# Antibody mutations at the surface of control protein C.SmaI

The target is control protein C.SmaI from Enterobacterales.

Target sequence: MPDADICFMDIKEILAENVRSYRNINNLSQEQLAEISGLHRTYIGSVERKERNVTLSTLIILAKALNTSVPKLLTRQGLKNEQG

Starting antibody Fv, with the heavy and light chains each numbered sequentially: VH: EVQLQQSGPELVQPGASVKISCKTSGYTFTDYAIHWVKQSHGKSLEWIGGISPYNGRISYKQSFKDKATLTVDKSSSTAYMELNSLTSEDSAVYYCATYYGKYWGQGTLVTVSA VL: DILLTQSPAILSVSPGERVSFSCRASQSVDDELHWFQQRINGSPRLLIEYVSTLQSGIPSRFSGSGSGTDFTLTINSVESEDIADYYCQQDYSNPQTFGSGTKLEIK

Here is the predicted structure of the unmutated complex.
């Protein structure tokens, strides 16, 4: 459980995890997501590696390509968990 | 607990078809793509294709486009792969996998003999 | 198709030794490179995803490294339970492909 200490969330981490999760849900490779979105494949890679801040316009493009919404891309959804 | 339970082994004659099932449990079926992998005796793993239960998006390795047909049944949380026009080269163990490859079925042995 | 070349085909080591498995891609796969273990008569088991992310339940003696085209799986102290075939796999581009595997044997 969280305690009174502030837990800082890395929005880049949340976006990266959600992009990967929604790609999987849609059965898309990283290369296919680039094709559908019109974004360069190295840009998609950099987003997924948590290396890039994205603009609102880019978030809208990604949400559309992934059949989801901008709020869902920026909210931890629990779509991928480590389970042992 | 996530589980993928595949249908049992098949012994079939050349020219026949077989439909392998992969019943999933322990997660929301539409949350992850299902992938199918072939492993011939003593050989490496070969990706056949994948299917999204969410929207039905399918991809095949080119060499399997006319060999394999992937489907899903959301009501039973089950994925299927049908292999047609079987030859001895189709004899292998076939796996389904989901959840980013973390969970695999136990494999289904298909033996094609005259 | 992206070819994954694993070397060597067989590693034969003593218990407690450090061992490294090599996987080389014919073109960059970014960080979409994953490692699997397959024991005899078993299904593949995901060890490491995205080059270096160790899966829960996998012993910490396993680690992965590399980038782009050259990747390494390392076991820092081999145990008898590690006898298996090891495969690298990429899902950067369809078709997904697996390496030919490296068999680990214990002397």
């Amino acid at each position: 459980m969280p305690d009174a200490d502030i837990c800082f969330m890395d929005i880049k981490e949340i976006l990266a995890e959600n992009v990967r999760s929604y790609r999987n849900i849609n059965n898309l490779s990283q290369e296919q997501l680039a094709e559908i979105s019109g974004l360069h494949r190295t840009y998609i890679g950099s987003v997924e590696r948590k290396e890039r801040n994205v603009t609102l316009s880019t978030l809208i493009i990604l949400a559309k390509a992934l059949n989801t919404s901008v709020p869902k891309l920026l909210t931890r959804q629990g779509l991928k968990n480590e389970q042992g | 607990e996530v589980q993928l339970q595949q249908s049992g082994p098949e012994l079939v004659q050349p020219g026949a078809s077989v439909k392998i099932s992969c019943k999933t449990s322990g997660y929301t079926f539409t949350d992850y793509a299902i992938h199918w992998v072939k492993q011939s005796h003593g050989k490496s793993l070969e990706w056949i294709g994948g299917i999204s239960p969410y929207n039905g998006r399918i991809s095949y390795k080119q060499s399997f486009k006319d060999k394999a047909t992937l489907t899903v049944d959301k009501s039973s949380s089950t994925a299927y792969m049908e292999l047609n026009s079987l030859t001895s080269e189709d004899s292998a163990v076939y796996y389904c996998a989901t959840y980013y490859g973390k969970y695999w079925g136990q494999g289904t042995l298909v033996t094609v003999s005259a | 198709d992206i070819l994954l070349t694993q070397s060597p085909a067989i590693l034969s080591v003593s218990p407690g030794e450090r061992v490294s498995f090599s996987c080389r891609a014919s073109q960059s796969v970014d960080d979409e490179l994953h490692w699997f273990q397959q024991r005899i008569n078993g299904s593949p088991r995901l060890l490491i995803e995205y080059v270096s992310t160790l899966q829960s339940g996998i012993p910490s003696r396993f680690s992965g490294s590399g980038s782009g085209t050259d990747f390494t799986l390392t076991i820092n102290s081999v145990e008898s339970e590690d006898i298996a075939d090891y495969y690298c796999q990429q899902d950067y581009s369809n078709p997904q492909t697996f390496g030919s595997g490296t068999k680990l044997e214990i002397k």

All structures and binding outcomes here are computed predictions, not measurements.

## 1. Heavy R57L + heavy Y100W

In silico, the heavy R57L + heavy Y100W variant's affinity falls far below that of the starting design. Heavy R57, in CDR-H2, hydrogen-bonds through its backbone to target N27 and lies against target L28. Heavy Y100, in CDR-H3, hydrogen-bonds to target S21 and rests against it and target N24 and K80.

Leucine removes a charge, and tryptophan replaces a hydroxyl-bearing ring with a larger one. The variant cannot be placed reliably, so its contacts offer no explanation. The starting sequence remains the working design, the best so far.

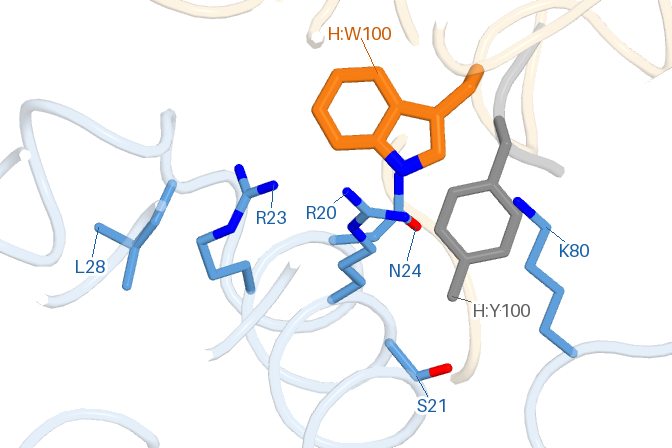
Heavy Y100W overlaid on the earlier pose near target S21, N24 and K80, with the old side chain gray, the new one orange and target residues blue. Here and below, any dashes link polar atoms that lie close in one sampled model; the description keeps to bonds found in a majority of the models.

## 2. Heavy G50L + light D30E

In this model, heavy G50L + light D30E appears to leave the binder much worse at binding the target. The backbone of heavy G50 hydrogen-bonds to target N27, and light D30, in CDR-L1, forms a salt bridge with target R49.

Glutamate keeps the charge but reaches farther, while leucine adds bulk where the backbone approaches the target. Crowding is plausible, but with no trustworthy pose neither mutation can be singled out. Both are dropped.

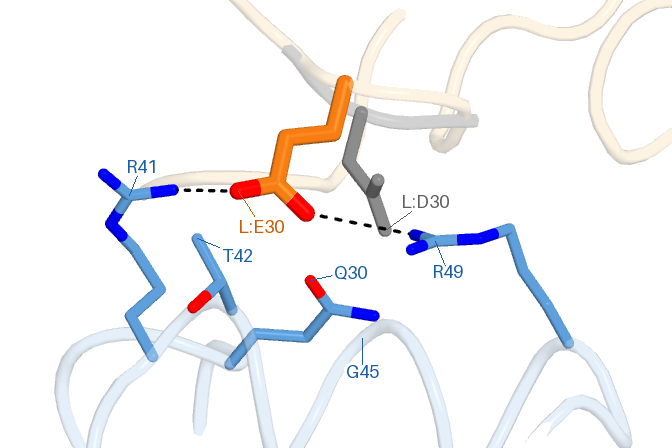
Light D30E with target Q30, R41 and R49.

## 3. Heavy S52N + heavy R57T

Scoring heavy S52N + heavy R57T suggests far poorer binding to the target. Heavy S52 hydrogen-bonds to the backbone of target I25 and sits against target N26, at the end of a helix. Heavy R57 meets the loop that follows.

Asparagine may be too long to reproduce the serine's bond, and threonine may be too short to cover target L28. The complex is too uncertain to check either idea, and the working design stands.

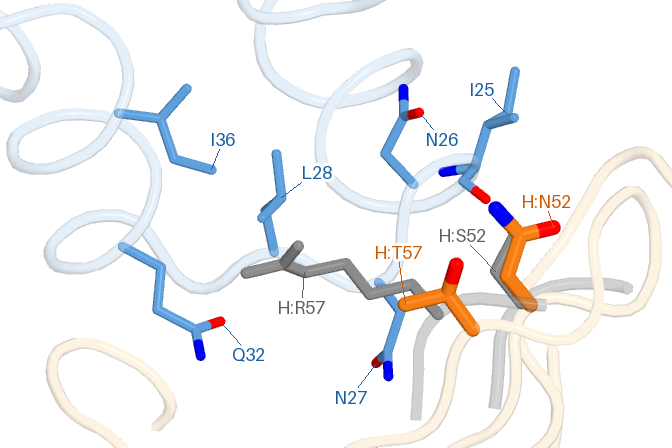
Heavy S52N + heavy R57T overlaid on the earlier pose, beside target I25, N26, N27 and L28.

## 4. Heavy I58A + light S93V

The predicted effect of heavy I58A + light S93V on affinity is strongly detrimental. Heavy I58 only grazes target N27, whereas light S93, in CDR-L3, hydrogen-bonds to target E31.

Valine has no hydroxyl to offer that carboxylate, and alanine could weaken the internal support of CDR-H2. No dependable pose emerges to distinguish these possibilities. Neither mutation is kept.

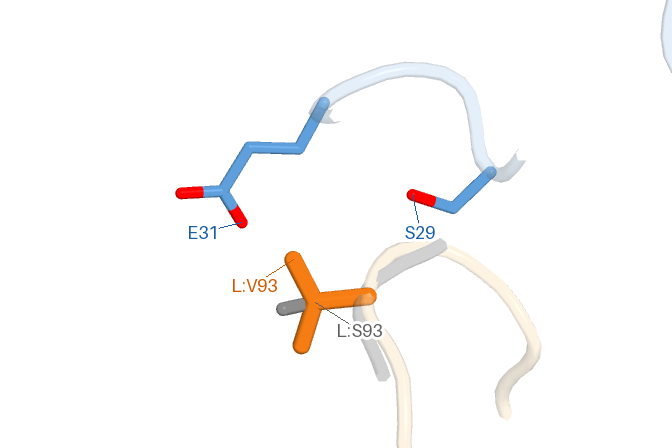
Light S93V beside target S29 and E31.

## 5. Light E32N

The light E32N variant is predicted to gain a great deal of affinity for the target. Light E32, in CDR-L1, makes a salt bridge with target R23 and a hydrogen bond to target Q30, but also lies close to the negative charge of target E48.

Asparagine keeps the bond to Q30 while shedding both the salt bridge and the repulsion. The likely lesson is that a neutral amide suits this patch of mixed charge: a salt bridge can cost more than it earns when a like charge is nearby. Light E32N enters the working design.

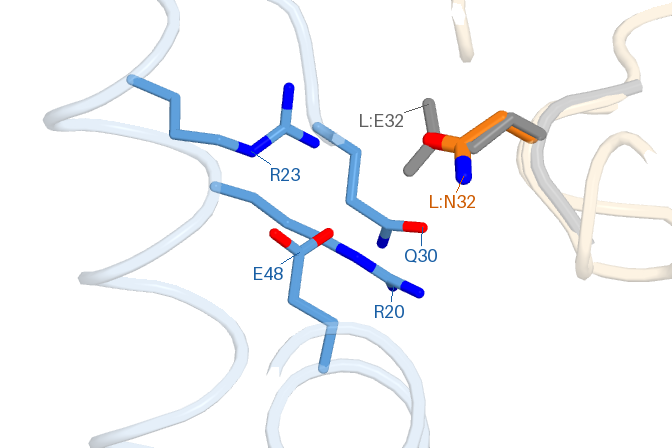
Light E32N among target R20, R23, Q30 and E48.

## 6. Light D30W + light Y92E

Should light D30W + light Y92E be adopted, the target is expected to be held far more weakly. Light Y92, in CDR-L3, lies against target Q30 and E31 and hydrogen-bonds with them, backbone to backbone.

Glutamate here could bring a negative charge near target E31, and tryptophan at light 30 cannot form the salt bridge with target R49. These remain chemical guesses because the binding geometry is unresolved. The pair is discarded.

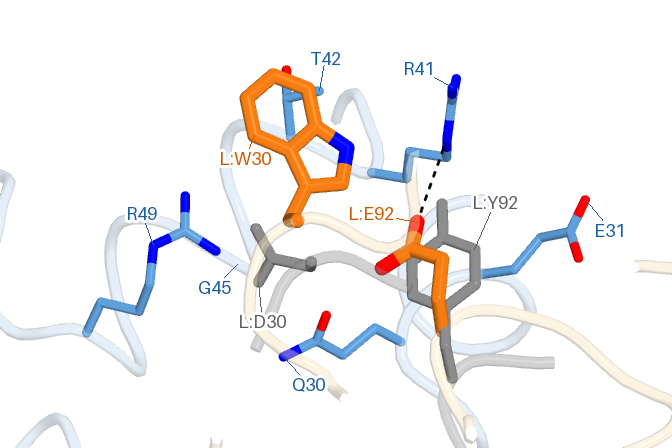
Light D30W + light Y92E with target Q30, E31, R41 and R49.

## 7. Light Y92F + light S93E

In silico, the light Y92F + light S93E variant's affinity declines relative to the working design. Light F92 retains the backbone bonds and the contact with target Q30, but no longer fits against target E31. Light E93 still touches E31, yet trades serine's hydrogen bond for a close approach between negative charges.

That repulsion is a plausible cause, although the loss of the tyrosine hydroxyl is not tested separately. Light Y92 and S93 stay.

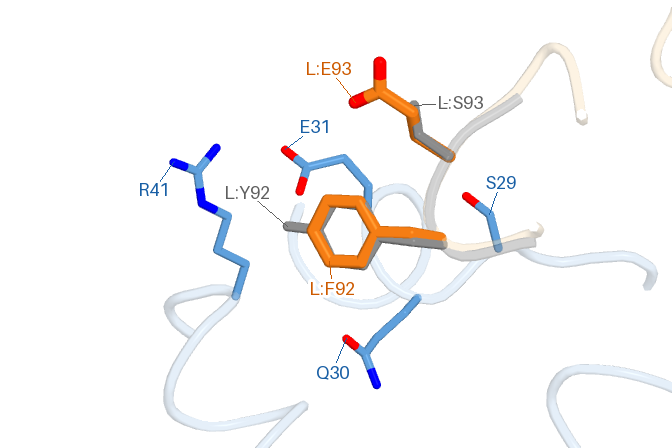
Light Y92F + light S93E beside target S29, Q30, E31 and R41.

## 8. Heavy A33S + heavy Y100T

In this model, heavy A33S + heavy Y100T appears to leave the binder better at binding the target. Heavy A33, in CDR-H1, touches target N24 and N27 and bonds to N24 through its backbone. Serine keeps that bond, and its hydroxyl engages both the side chain and the backbone of N24.

Heavy T100 makes no lasting contact, giving up the tyrosine's interactions with target S21, N24 and K80. The salt bridge from light E49 to target K80 also goes. Meanwhile heavy H35 gains a hydrogen bond to target N27, heavy Y54 bonds to the backbone of target N67, and heavy Y99 settles against target N24.

The new polar contacts may outweigh the losses, though credit belongs to the pair. Both mutations are carried forward.

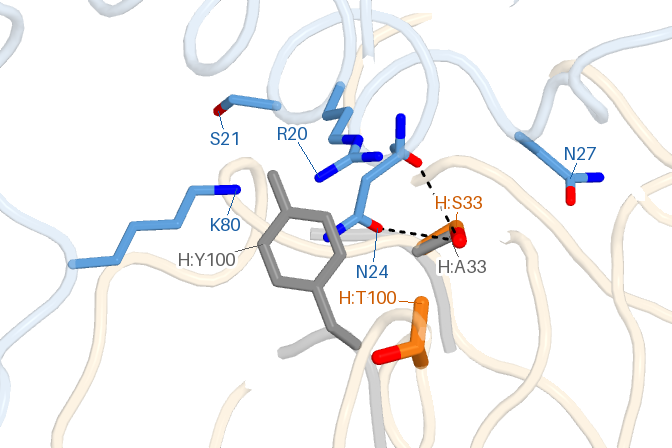
Heavy A33S + heavy Y100T with target S21, N24, N27 and K80.

## 9. Heavy I51L + heavy Y103W

Scoring heavy I51L + heavy Y103W suggests essentially unchanged binding to the target. Heavy 51, in CDR-H2, skims target N27 with either side chain. Heavy Y103, in CDR-H3, brushes target N81, while tryptophan finds no steady partner. A hydrogen bond from light N94 to target Q32 disappears.

Both mutated positions are marginal to the interface, which probably explains the tolerance. The working design is unchanged.

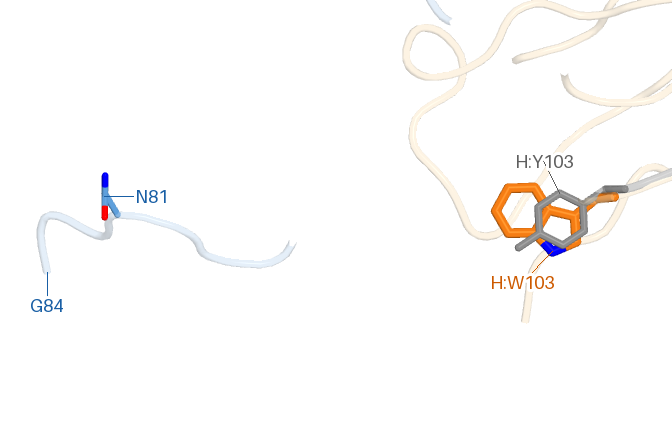
Heavy Y103W near target N81 and G84.

## 10. Heavy S52Q + light D31P

The computed effect of heavy S52Q + light D31P on affinity is severely detrimental. Glutamine is much longer than the serine that bonds to the backbone of target I25. Light D31 rests against target R49, and proline there removes a charge and constrains the CDR-L1 backbone.

Either could disturb the fit, but the model settles on no clear arrangement. Both are set aside.

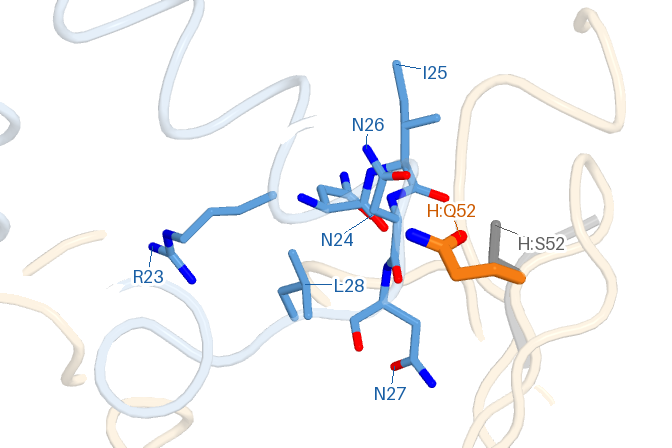
Heavy S52Q overlaid on the earlier pose, near target I25, N26 and N27.

## 11. Heavy S52L + heavy K102T

The heavy S52L + heavy K102T variant is expected to lose much of its affinity for the target. Leucine cannot make the side-chain hydrogen bond to target I25. Threonine shortens and neutralizes heavy K102, a CDR-H3 residue lying against target G84.

The placement is again unreliable. Recurring losses with heavy 52 replaced suggest a need for serine, though each involves another mutation. The working design stands.

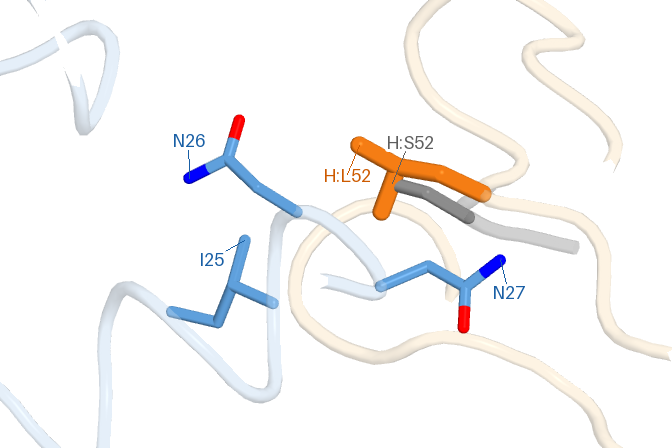
Heavy S52L overlaid on the earlier pose, beside target I25, N26 and N27.

## 12. Heavy D31N

Should heavy D31N be adopted, the target is predicted to be held about as tightly. Heavy D31, in CDR-H1, has only glancing contact with target I25 and K80, and asparagine is similarly loose against target N24, I25 and L79.

Elsewhere, heavy Y54 loses its bond to target N67, and light D30 loses a hydrogen bond to target Q30 and its close fit against target R49. The contacts do not explain why these losses cost so little. The charge at heavy 31 seems dispensable, but the mutation offers no gain and is not kept.

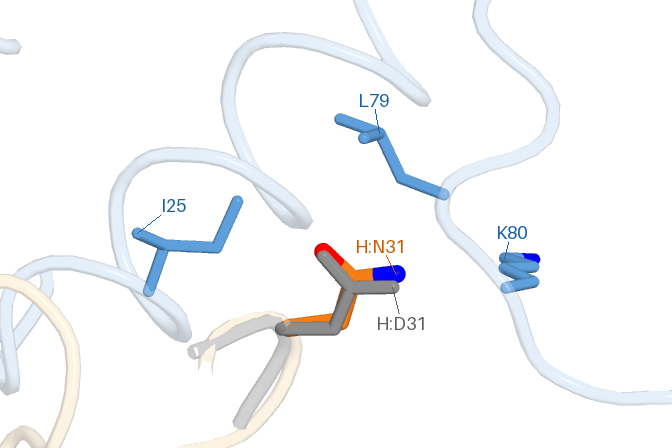
Heavy D31N near target I25, L79 and K80.

## 13. Heavy D31E

In silico, the heavy D31E variant's affinity is on par with the working design. The longer acid merely grazes target N24 and I25 and forms no salt bridge with target K80. Light N94 loses its bond to target Q32.

Together with heavy D31N, this suggests a peripheral position that tolerates modest changes in length or charge. Aspartate remains.

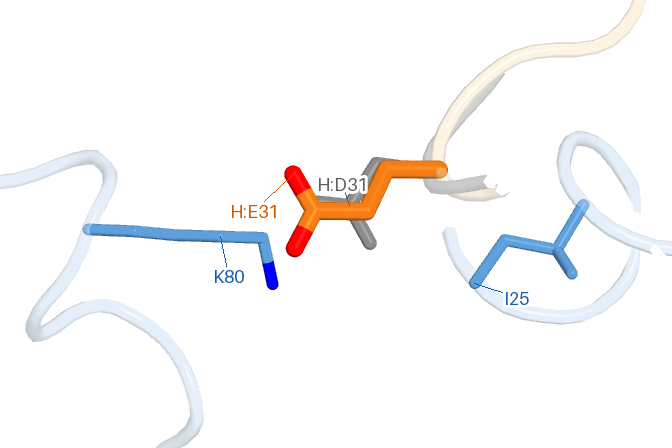
Heavy D31E near target I25 and K80.

## 14. Heavy S52T + light N32Y

In this model, heavy S52T + light N32Y appears to leave the binder far worse at binding the target. In the working design, light N32 hydrogen-bonds to target R23 and Q30, and a tyrosine ring may be too large for that space. Threonine at heavy 52 keeps a hydroxyl but adds a methyl branch near target I25 and N26.

Without a credible pose, the loss cannot be assigned to either change. Neither is adopted.

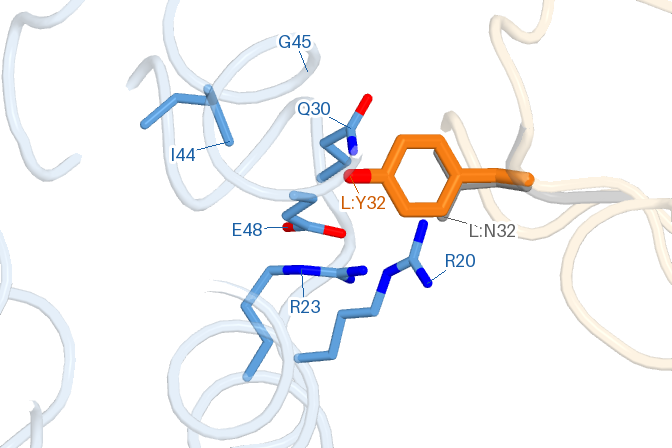
Light N32Y overlaid on the earlier pose, among target R23, Q30 and E48.

## 15. Heavy Y32S + heavy Y99G

Scoring heavy Y32S + heavy Y99G suggests better binding to the target. Heavy Y32, in CDR-H1, only brushes target N24 and K80, whereas serine hydrogen-bonds to N24. Heavy Y99, in CDR-H3, lies against N24 and bonds to it through its backbone, while glycine keeps just a faint contact.

Heavy S33 gains a backbone-to-backbone bond with target N24, and light D30 loses its close fit against target R49. Removing the rings may let CDR-H1 sit closer to the target helix, although the separate contributions are unknown. Both mutations join the working design.

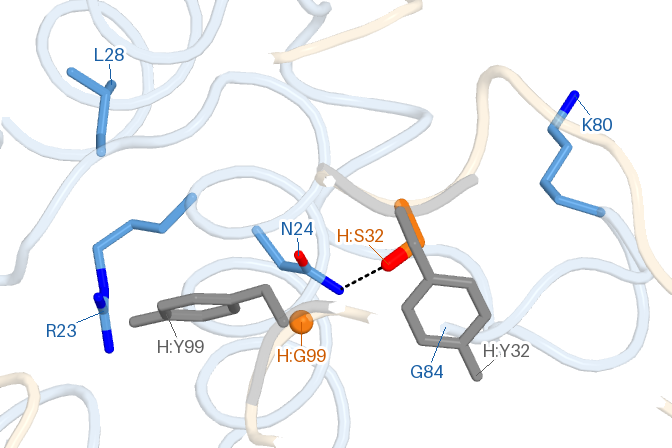
Heavy Y32S + heavy Y99G with target R23, N24, L28 and K80.

## 16. Heavy I58L

For heavy I58L, no appreciable effect on affinity is expected. Leucine, like isoleucine, makes only slight contact with target N27.

Preserving hydrophobic bulk may be enough here. That would fit the loss in design 4, although alanine was not tested alone. Isoleucine stays.

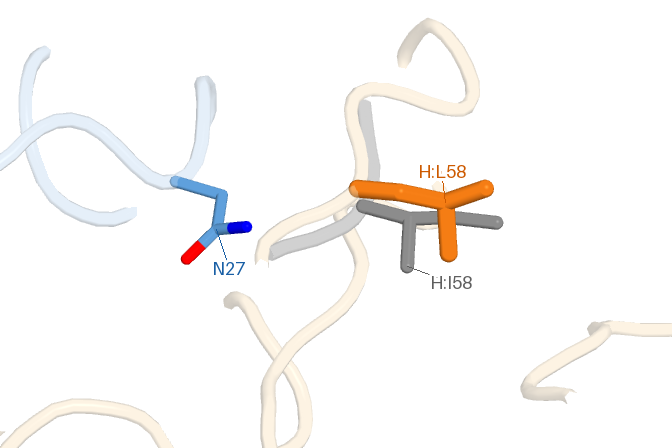
Heavy I58L beside target N27.

## 17. Light Y50V + light D91E

The light Y50V + light D91E variant is predicted to lose affinity sharply. Valine at light 50, in CDR-L2, still touches target R20, but lacks an aromatic face to offer the arginine. Light D91, in CDR-L3, grazes target S29 and Q30, and glutamate also reaches target R23 without forming a salt bridge.

Light Y92 gains contact with target R41 but loses its fit against target E31. Light D30 loses its hydrogen bond to target Q30, and light N32 no longer fits closely against Q30. The pair seems to unsettle the light chain's hold on this helix, and it is not kept.

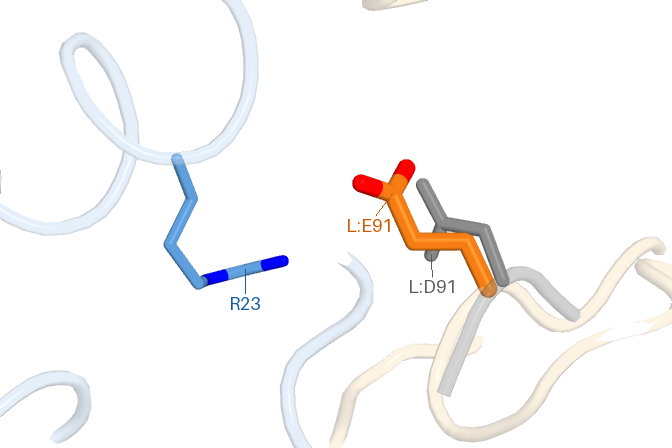
Light D91E near target R23.

## What C.SmaI asks of a binder

The best design overall is design 15, predicted to bind far better than the start through a confidently modelled interface. It carries light E32N + heavy A33S + heavy Y100T + heavy Y32S + heavy Y99G.

Final sequence: VH: EVQLQQSGPELVQPGASVKISCKTSGYTFTDSSIHWVKQSHGKSLEWIGGISPYNGRISYKQSFKDKATLTVDKSSSTAYMELNSLTSEDSAVYYCATGTGKYWGQGTLVTVSA VL: DILLTQSPAILSVSPGERVSFSCRASQSVDDNLHWFQQRINGSPRLLIEYVSTLQSGIPSRFSGSGSGTDFTLTINSVESEDIADYYCQQDYSNPQTFGSGTKLEIK

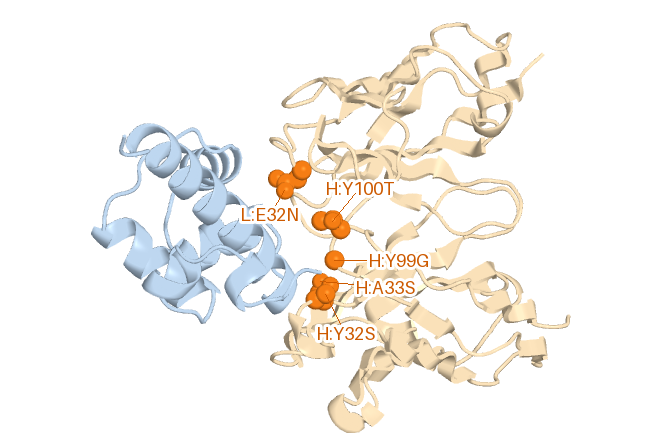
The whole final complex, with the target pale blue, the binder pale orange and side chains that differ from the start as orange spheres.

For target N24 through L28, the predictions favor small polar residues and close backbone contact. Serines at heavy 32 and 33 bond to target N24, accompanied by small residues at heavy 99 and 100. Heavy S52 bonds to the backbone of target I25, heavy Y54 covers I25, and heavy N55 bonds to target N26. Heavy G50, R57 and S59 bond to target N27.

On the light chain, they favor a neutral amide at 32 between target R23 and Q30, the only gain traced to a single mutation. They also favor keeping light D30 opposite target R49, light Y50 against target R20, light Y92 along target Q30 and E31, and the light S93 hydroxyl facing E31.

The predictions disfavor acids near target E48 or E31. They also caution against enlarging heavy 50, heavy 52 or light 32 and against replacing heavy R57. Apart from the E48 case, these warnings rest on paired mutations. The conservative changes tried at heavy 31, 51, 58 and 103 are tolerated but bring no predicted gain.